# Mutating a minibinder against a DUF5071 protein

Our target is a DUF5071 domain-containing protein from Bacteroidota.

Target sequence: MNLQDLVPKEKGDDQNIRKLKKLSFEEIQPIIPNLLMWLQDINWPIATDVADVLEPFSDKLTPYLMEIFKTKDGMWKYWILTIYGRETRDEIFLKEITRIATIPTRDEVECEVDLEAQAILNGDYK

Starting binder: QSSPISKRFLEIFLDYAERLARRARRKGQPDRADRLERLARWIERLLDDPSYNPRGAQPEAFLREVNRYIQ

Every structure here, and every gain, loss or lack of change, is a computational estimate rather than a measurement.

## Tyrosine 16 to alanine

We begin in the binder's first helix, changing tyrosine 16 to alanine. This is predicted to destabilize the complex, so the starting binder remains our working design. The tyrosine ring lies against the target's Met75, Tyr78 and Trp79. The candidate has no reliable binding pose, but a methyl group is probably too small to cover that hydrophobic patch.

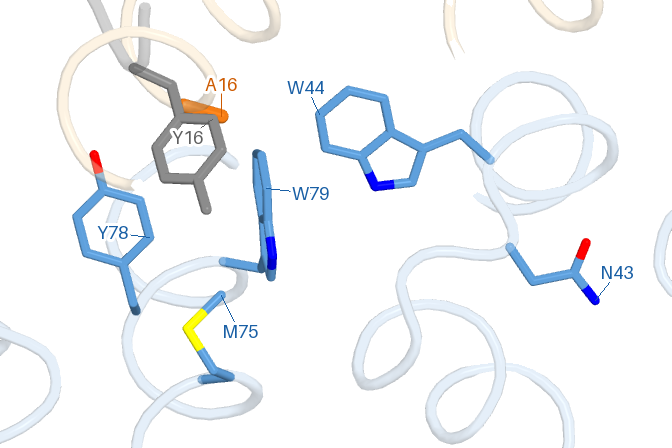
Tyrosine 16 to alanine, with the old side chain gray, the new one orange, and target residues including Met75, Tyr78 and Trp79 blue. Dashes in these pictures mark polar contacts in a single prediction; the text goes by what most predictions agree on, which may be fewer bonds.

## Isoleucine 70 to leucine

In helix 3, we change isoleucine 70 to leucine. The prediction is a large destabilization, and we keep isoleucine. It only grazes the target's Asn43, yet moving its branch leaves the binder's placement uncertain. The contacts don't explain so large an effect.

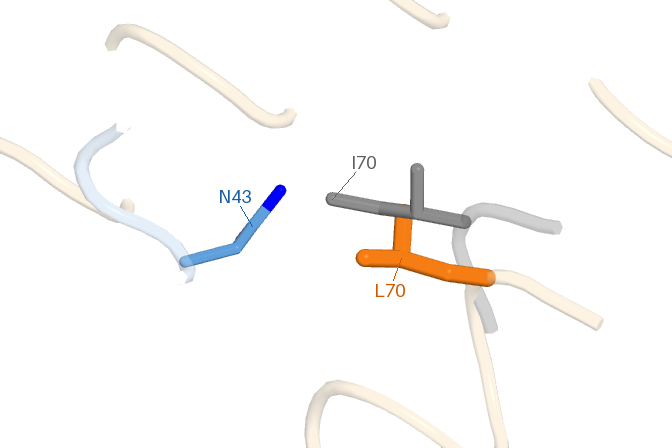
Isoleucine 70 to leucine, beside target Asn43.

## Phenylalanine 9 to methionine, arginine 23 to serine

This candidate pairs phenylalanine 9 to methionine with arginine 23 to serine, both in helix 1. Together they are predicted to destabilize the complex strongly, and we drop them.

The binder's Phe9 nestles among target Ile42, Thr48, Ala51 and Ile83, while its Arg23 forms a salt bridge with target Glu112. No dependable pose emerges afterward. Losing the rigid ring, the charge or both could be responsible.

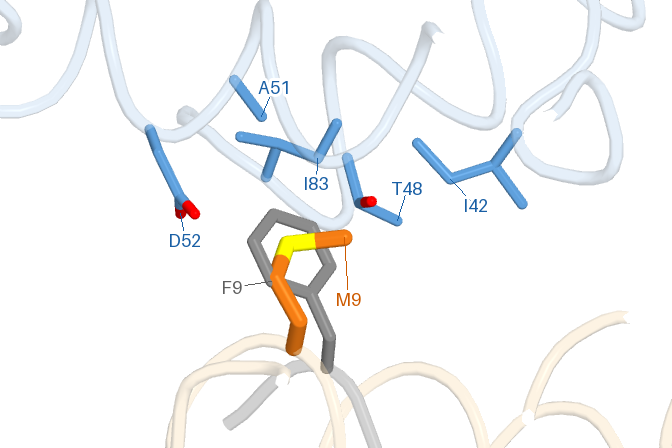
Phenylalanine 9 to methionine, with target Ile42, Thr48, Ala51 and Ile83.

## Isoleucine 12 to tyrosine, leucine 63 to methionine

Next come isoleucine 12 to tyrosine in helix 1 and leucine 63 to methionine in helix 3. The complex is predicted to be far less stable, so neither stays.

Binder Ile12 rests on target Trp79, Thr82 and Ile83, and binder Leu63 on target Asn43 and Pro45. A bulky tyrosine may crowd the first site, but with paired mutations and an uncertain pose, we can't assign blame.

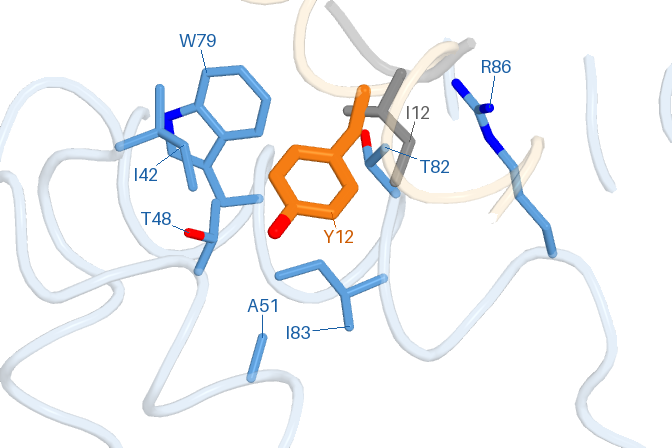
Isoleucine 12 to tyrosine, with target residues including Trp79, Thr82 and Ile83.

## Valine 66 to leucine

Changing valine 66 to leucine in helix 3 leaves predicted stability about the same. The longer side chain settles against target Asn43, which valine only brushes, but that extra contact apparently adds little. Valine stays.

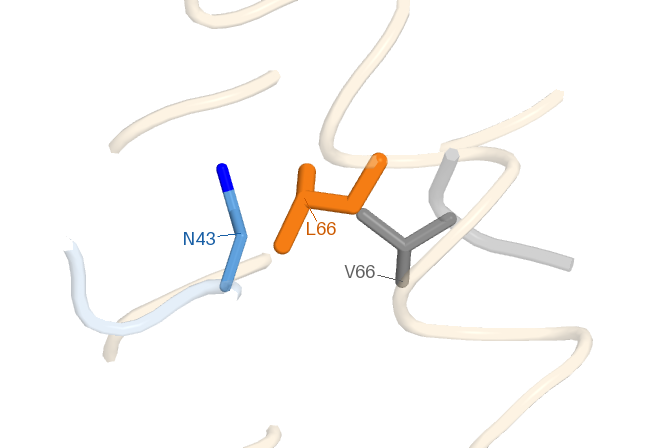
Valine 66 to leucine, next to target Asn43.

## Proline 59 to lysine

Still in helix 3, we take proline 59 to lysine. This is predicted to stabilize the complex greatly, and it becomes the working design.

Proline hardly reaches target Thr48. Lysine donates a hydrogen bond to it and forms a salt bridge with target Asp49, so a long, positive side chain seems well matched here. Removing proline may also ease the helix. Meanwhile, in the binder's opening loop, Ser2 gains contact with target Asp14, and Ser3 a hydrogen bond to target Lys21.

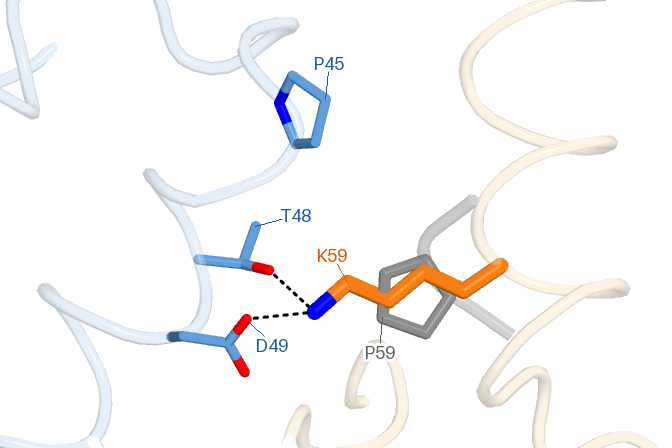
Proline 59 to lysine, with target Pro45, Thr48 and Asp49.

## Aspartate 31 to glutamate, aspartate 48 to glutamate

In the binder's second helix, we change aspartate 31 to glutamate and aspartate 48 to glutamate. The pair is predicted to destabilize the complex sharply, and we discard it. Neither position keeps a contact with the target, before or after, so the interface offers no explanation. Perhaps the binder's own fold is affected.

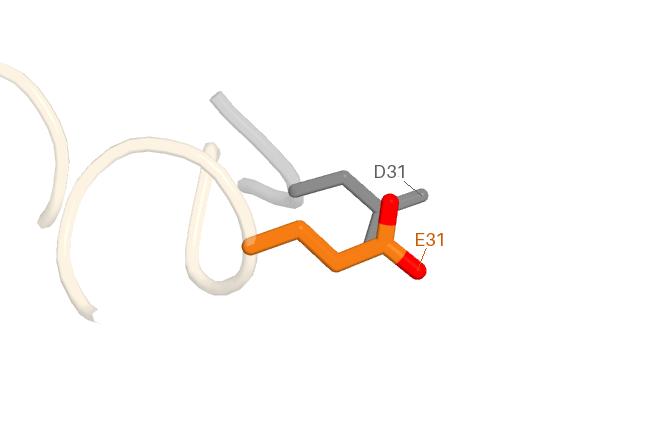
Aspartate 31 to glutamate, with no target residue near enough to draw.

## Phenylalanine 9 to tryptophan, leucine 63 to histidine

Now consider phenylalanine 9 to tryptophan together with leucine 63 to histidine. They are predicted to stabilize the complex, and both join Lys59 in the working design.

Tryptophan keeps phenylalanine's neighbors and adds a hydrogen bond to target Asp52. Histidine keeps leucine's contact with target Pro45 and engages target Asn43 through packing and hydrogen bonds involving side chains and backbones. Elsewhere, binder Arg23 and Val66 gain packing against target Glu112 and Asn43, respectively. However, binder Arg8 and Ile12 lose their packing against target Ile83, and binder Lys59 its hydrogen bond to target Thr48. This candidate alone can't tell us which mutation helps.

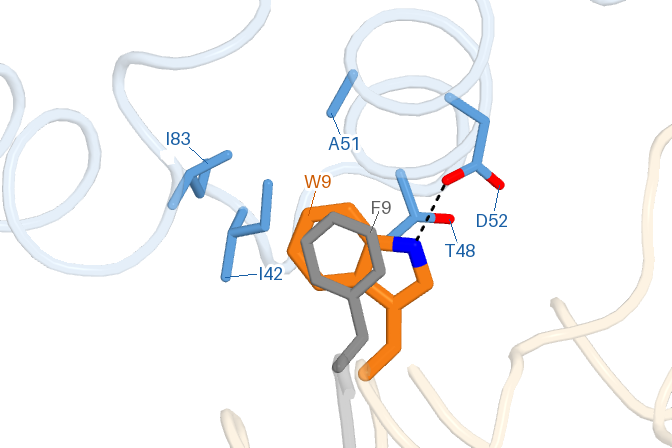
Phenylalanine 9 to tryptophan, with target Ile42, Thr48, Ala51, Asp52 and Ile83.

## Alanine 57 to valine

Taking alanine 57 to valine in helix 3 is predicted to destabilize the complex, so we retain alanine. Neither residue holds a contact with the target. Binder Lys59 and His63 gain interactions with target Asp52 and Thr48, but the opening loop lets go of target Asp14, Lys21 and Asp49. Valine's branching suits helices less well and may disturb the binder's seating.

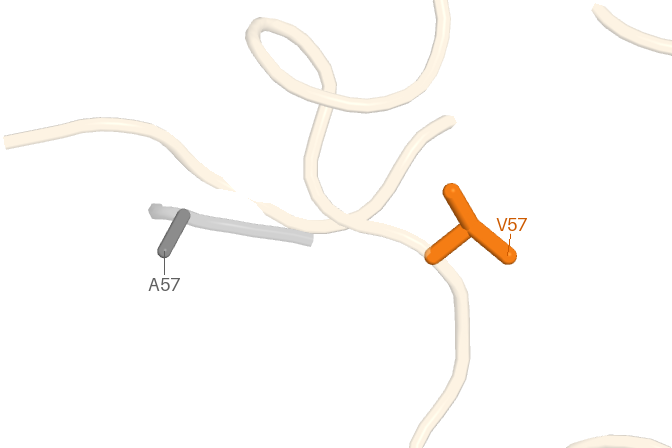
Alanine 57 to valine, with the old binder overlaid on the new pose and no target residue close enough to show.

## Tyrosine 16 to phenylalanine

What about tyrosine 16 to phenylalanine? Predicted stability is essentially unchanged, and we keep tyrosine. Either ring covers target Met75, Tyr78 and Trp79. Set beside the alanine result, this suggests that the ring matters and the hydroxyl is dispensable.

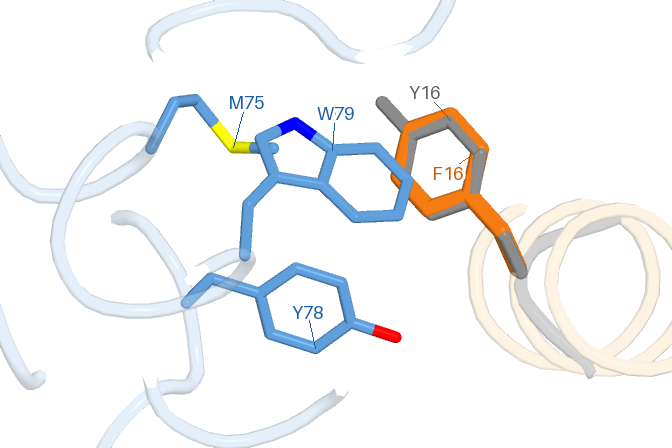
Tyrosine 16 to phenylalanine, with target Met75, Tyr78 and Trp79.

## Tyrosine 16 to alanine, histidine 63 to leucine

Here we combine tyrosine 16 to alanine with histidine 63 to leucine. A large destabilization is predicted, and neither mutation goes forward.

Of the tyrosine's target partners, alanine reaches only Trp79. Leucine touches target Pro45 but gives up the hydrogen bonds to target Asn43. The binder shifts, bringing its Ile70 onto target Trp79 and losing contacts from its opening loop. Both mutations plausibly contribute.

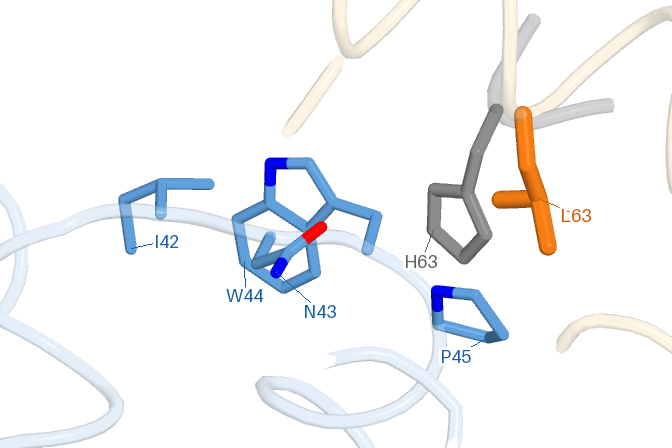
Histidine 63 to leucine, with target Ile42, Asn43, Trp44 and Pro45.

## Arginine 19 to glutamine

In helix 1, arginine 19 to glutamine is predicted to be roughly neutral. Glutamine preserves the packing and hydrogen bond with target Tyr78 and replaces the salt bridge to target Glu112 with a hydrogen bond. The charge seems optional when polar contacts survive. The working design keeps arginine.

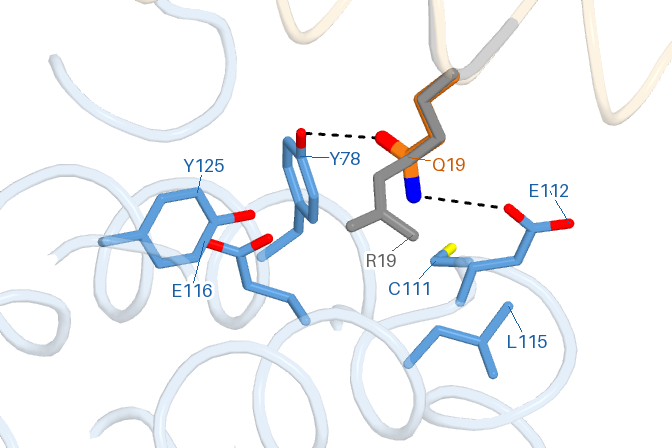
Arginine 19 to glutamine, with target residues including Tyr78 and Glu112.

## Tryptophan 9 to phenylalanine

We now return tryptophan 9 to phenylalanine. The reversal is predicted to stabilize the complex, and we adopt it.

The hydrogen bond to target Asp52 disappears, but the ring keeps its packing partners, and binder Ile12 regains target Ile83. The smaller ring probably leaves its neighbor more room. We can also untangle the earlier pair: the gain apparently came from binder His63, despite the tryptophan.

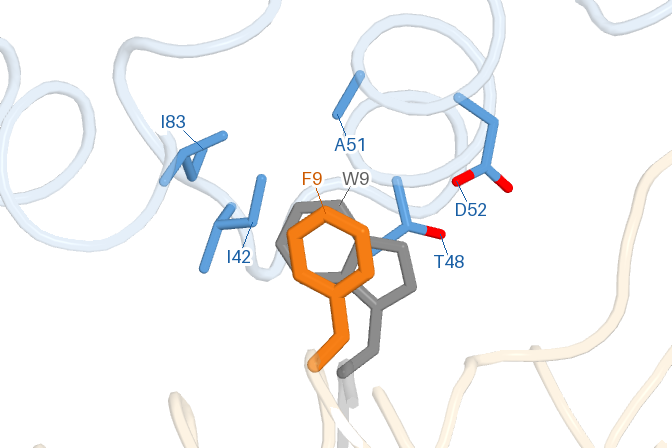
Tryptophan 9 to phenylalanine, with target Ile42, Thr48, Ala51, Asp52 and Ile83.

## Arginine 19 to glutamine, lysine 59 to tyrosine

This candidate carries arginine 19 to glutamine and lysine 59 to tyrosine. It is predicted to destabilize the complex severely, and we set it aside.

The charges that paired with target Glu112 and Asp49 are gone, and the binder can't be placed reliably. Since glutamine alone was tolerated in the previous working design, suspicion falls on losing lysine, though that mutation is not tested separately.

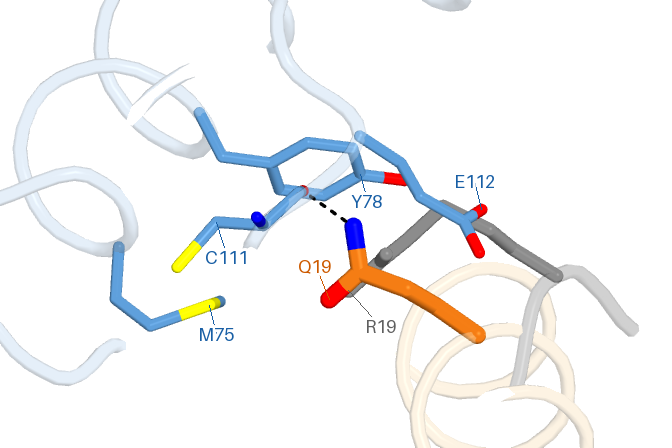
Arginine 19 to glutamine, with target Met75, Tyr78, Cys111 and Glu112.

## Alanine 57 to valine, alongside Phe9

With Phe9 restored in the binder, we revisit alanine 57 to valine. It is predicted to destabilize the complex strongly, so alanine stays. Position 57 still makes no lasting target contact. Binder Ile5 and Lys59 gain packing against target Thr48, and the lysine pairs with target Asp52, yet the same opening-loop contacts vanish. Again, the effect looks indirect.

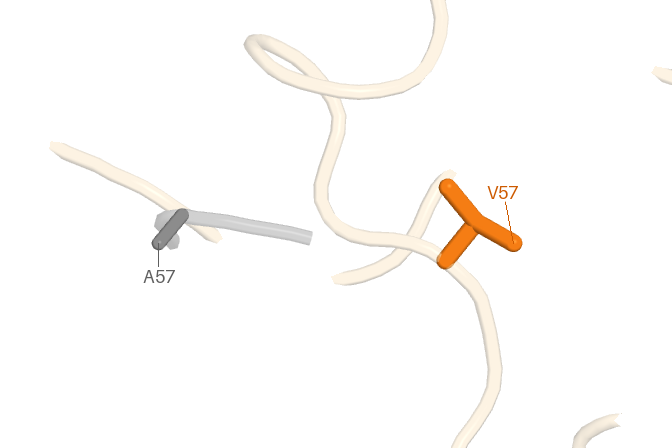
Alanine 57 to valine, with the old binder superimposed on the new pose and no target residue within drawing range.

## Arginine 8 to lysine

For arginine 8 to lysine, in helix 1, the prediction is little change in stability. Both side chains lie against target Ile83 and hydrogen bond to its backbone, so either long donor seems adequate. We stay with arginine.

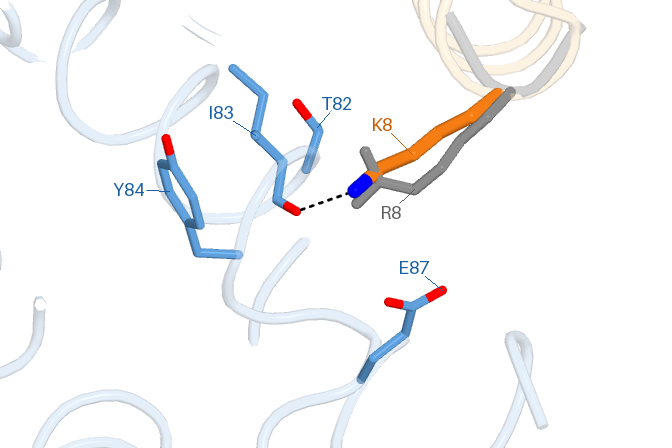
Arginine 8 to lysine, with target Thr82, Ile83, Tyr84 and Glu87.

## Aspartate 15 to tryptophan, arginine 19 to tyrosine

Along the same helix, we change aspartate 15 to tryptophan and arginine 19 to tyrosine. These are predicted to destabilize the complex greatly, and we keep neither.

Tryptophan leans on target Arg86, while tyrosine touches target Met75, Tyr78, Cys111 and Glu112 and hydrogen bonds to the cysteine's backbone. But the salt bridges to target Arg86 and Glu112 are lost. Binder Ile12 also leaves target Ile83, and binder Tyr16 leaves target Met75 and Tyr78. The new rings may be displacing more useful contacts.

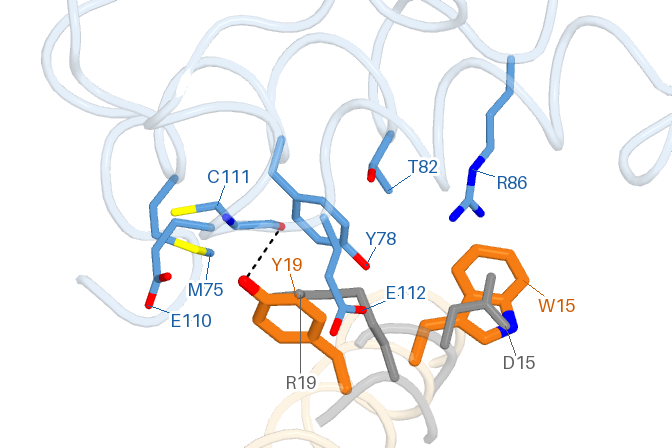
Aspartate 15 to tryptophan and arginine 19 to tyrosine, with target residues including Tyr78, Arg86, Cys111 and Glu112.

## Phenylalanine 13 to tyrosine

Mutating phenylalanine 13 to tyrosine, also in helix 1, is predicted to destabilize the complex, so phenylalanine remains. The original ring sits against target Ile42 and Asn43. Tyrosine trades the Asn43 contact for target Thr48 and hydrogen bonds to the backbone of target Ile42. That bond may not repay the cost of taking a hydroxyl out of water.

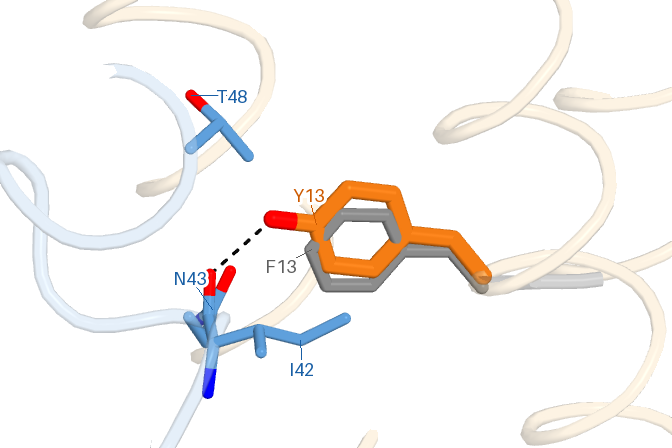
Phenylalanine 13 to tyrosine, with target Ile42, Asn43 and Thr48.

## Glutamate 60 to tyrosine

Over in helix 3, glutamate 60 to tyrosine has no appreciable predicted effect on stability. Glutamate only skims target Pro45, whereas tyrosine rests against it and target Gly12, hydrogen bonding to the glycine's backbone. Binder Gln1 and Arg19 also reach target Arg18 and Leu115, respectively. These additions apparently bring no net benefit, and we keep glutamate.

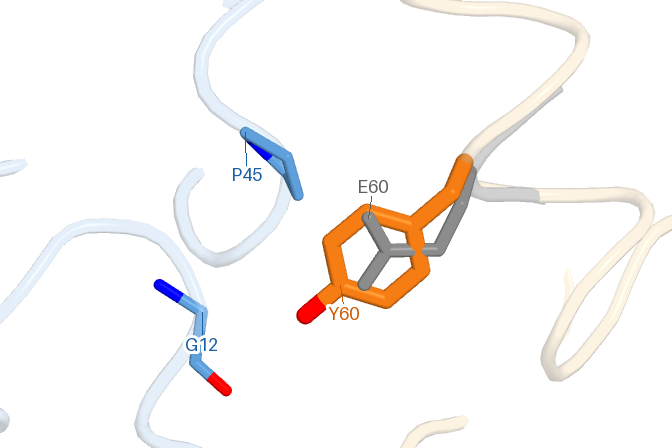
Glutamate 60 to tyrosine, with target Gly12 and Pro45.

## The resulting design: proline 59 to lysine, leucine 63 to histidine

The best design overall differs from the start by proline 59 to lysine and leucine 63 to histidine. Its complex is predicted to be far more stable, and its interface is modelled with confidence.

Final sequence: QSSPISKRFLEIFLDYAERLARRARRKGQPDRADRLERLARWIERLLDDPSYNPRGAQKEAFHREVNRYIQ

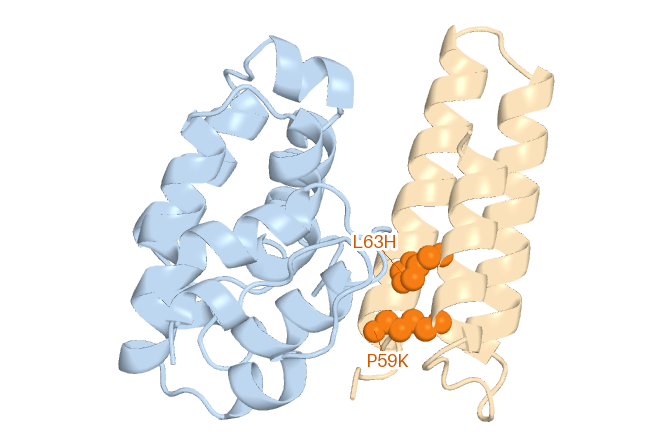
The whole final complex, with the target pale blue, the binder pale orange, and side chains that differ from the start as orange spheres.

So what does this target want? On the binder's first helix, the predictions favor a hydrophobic face: phenylalanines at 9 and 13 against target Ile42, isoleucine at 12, and tyrosine or phenylalanine at 16 over target Met75, Tyr78 and Trp79. Polar residues border that face. Arginine or lysine serves at 8, and arginine or glutamine at 19. Binder Asp15 and Arg26 pair with target Arg86 and Glu112, although their individual worth is untested.

On helix 3, the predictions favor lysine at 59, reaching target Thr48 and Asp49, and histidine at 63, hydrogen bonding with target Asn43.

They disfavor alanine at binder position 16, tryptophan at 9, tyrosine at 13, and large rings at 15 and 19 together. They also warn against some mild-looking mutations with little or no target contact: valine at 57, leucine at 70, and the glutamate pair at 31 and 48. Above all, they argue against adding a contact at the expense of packing that already fits.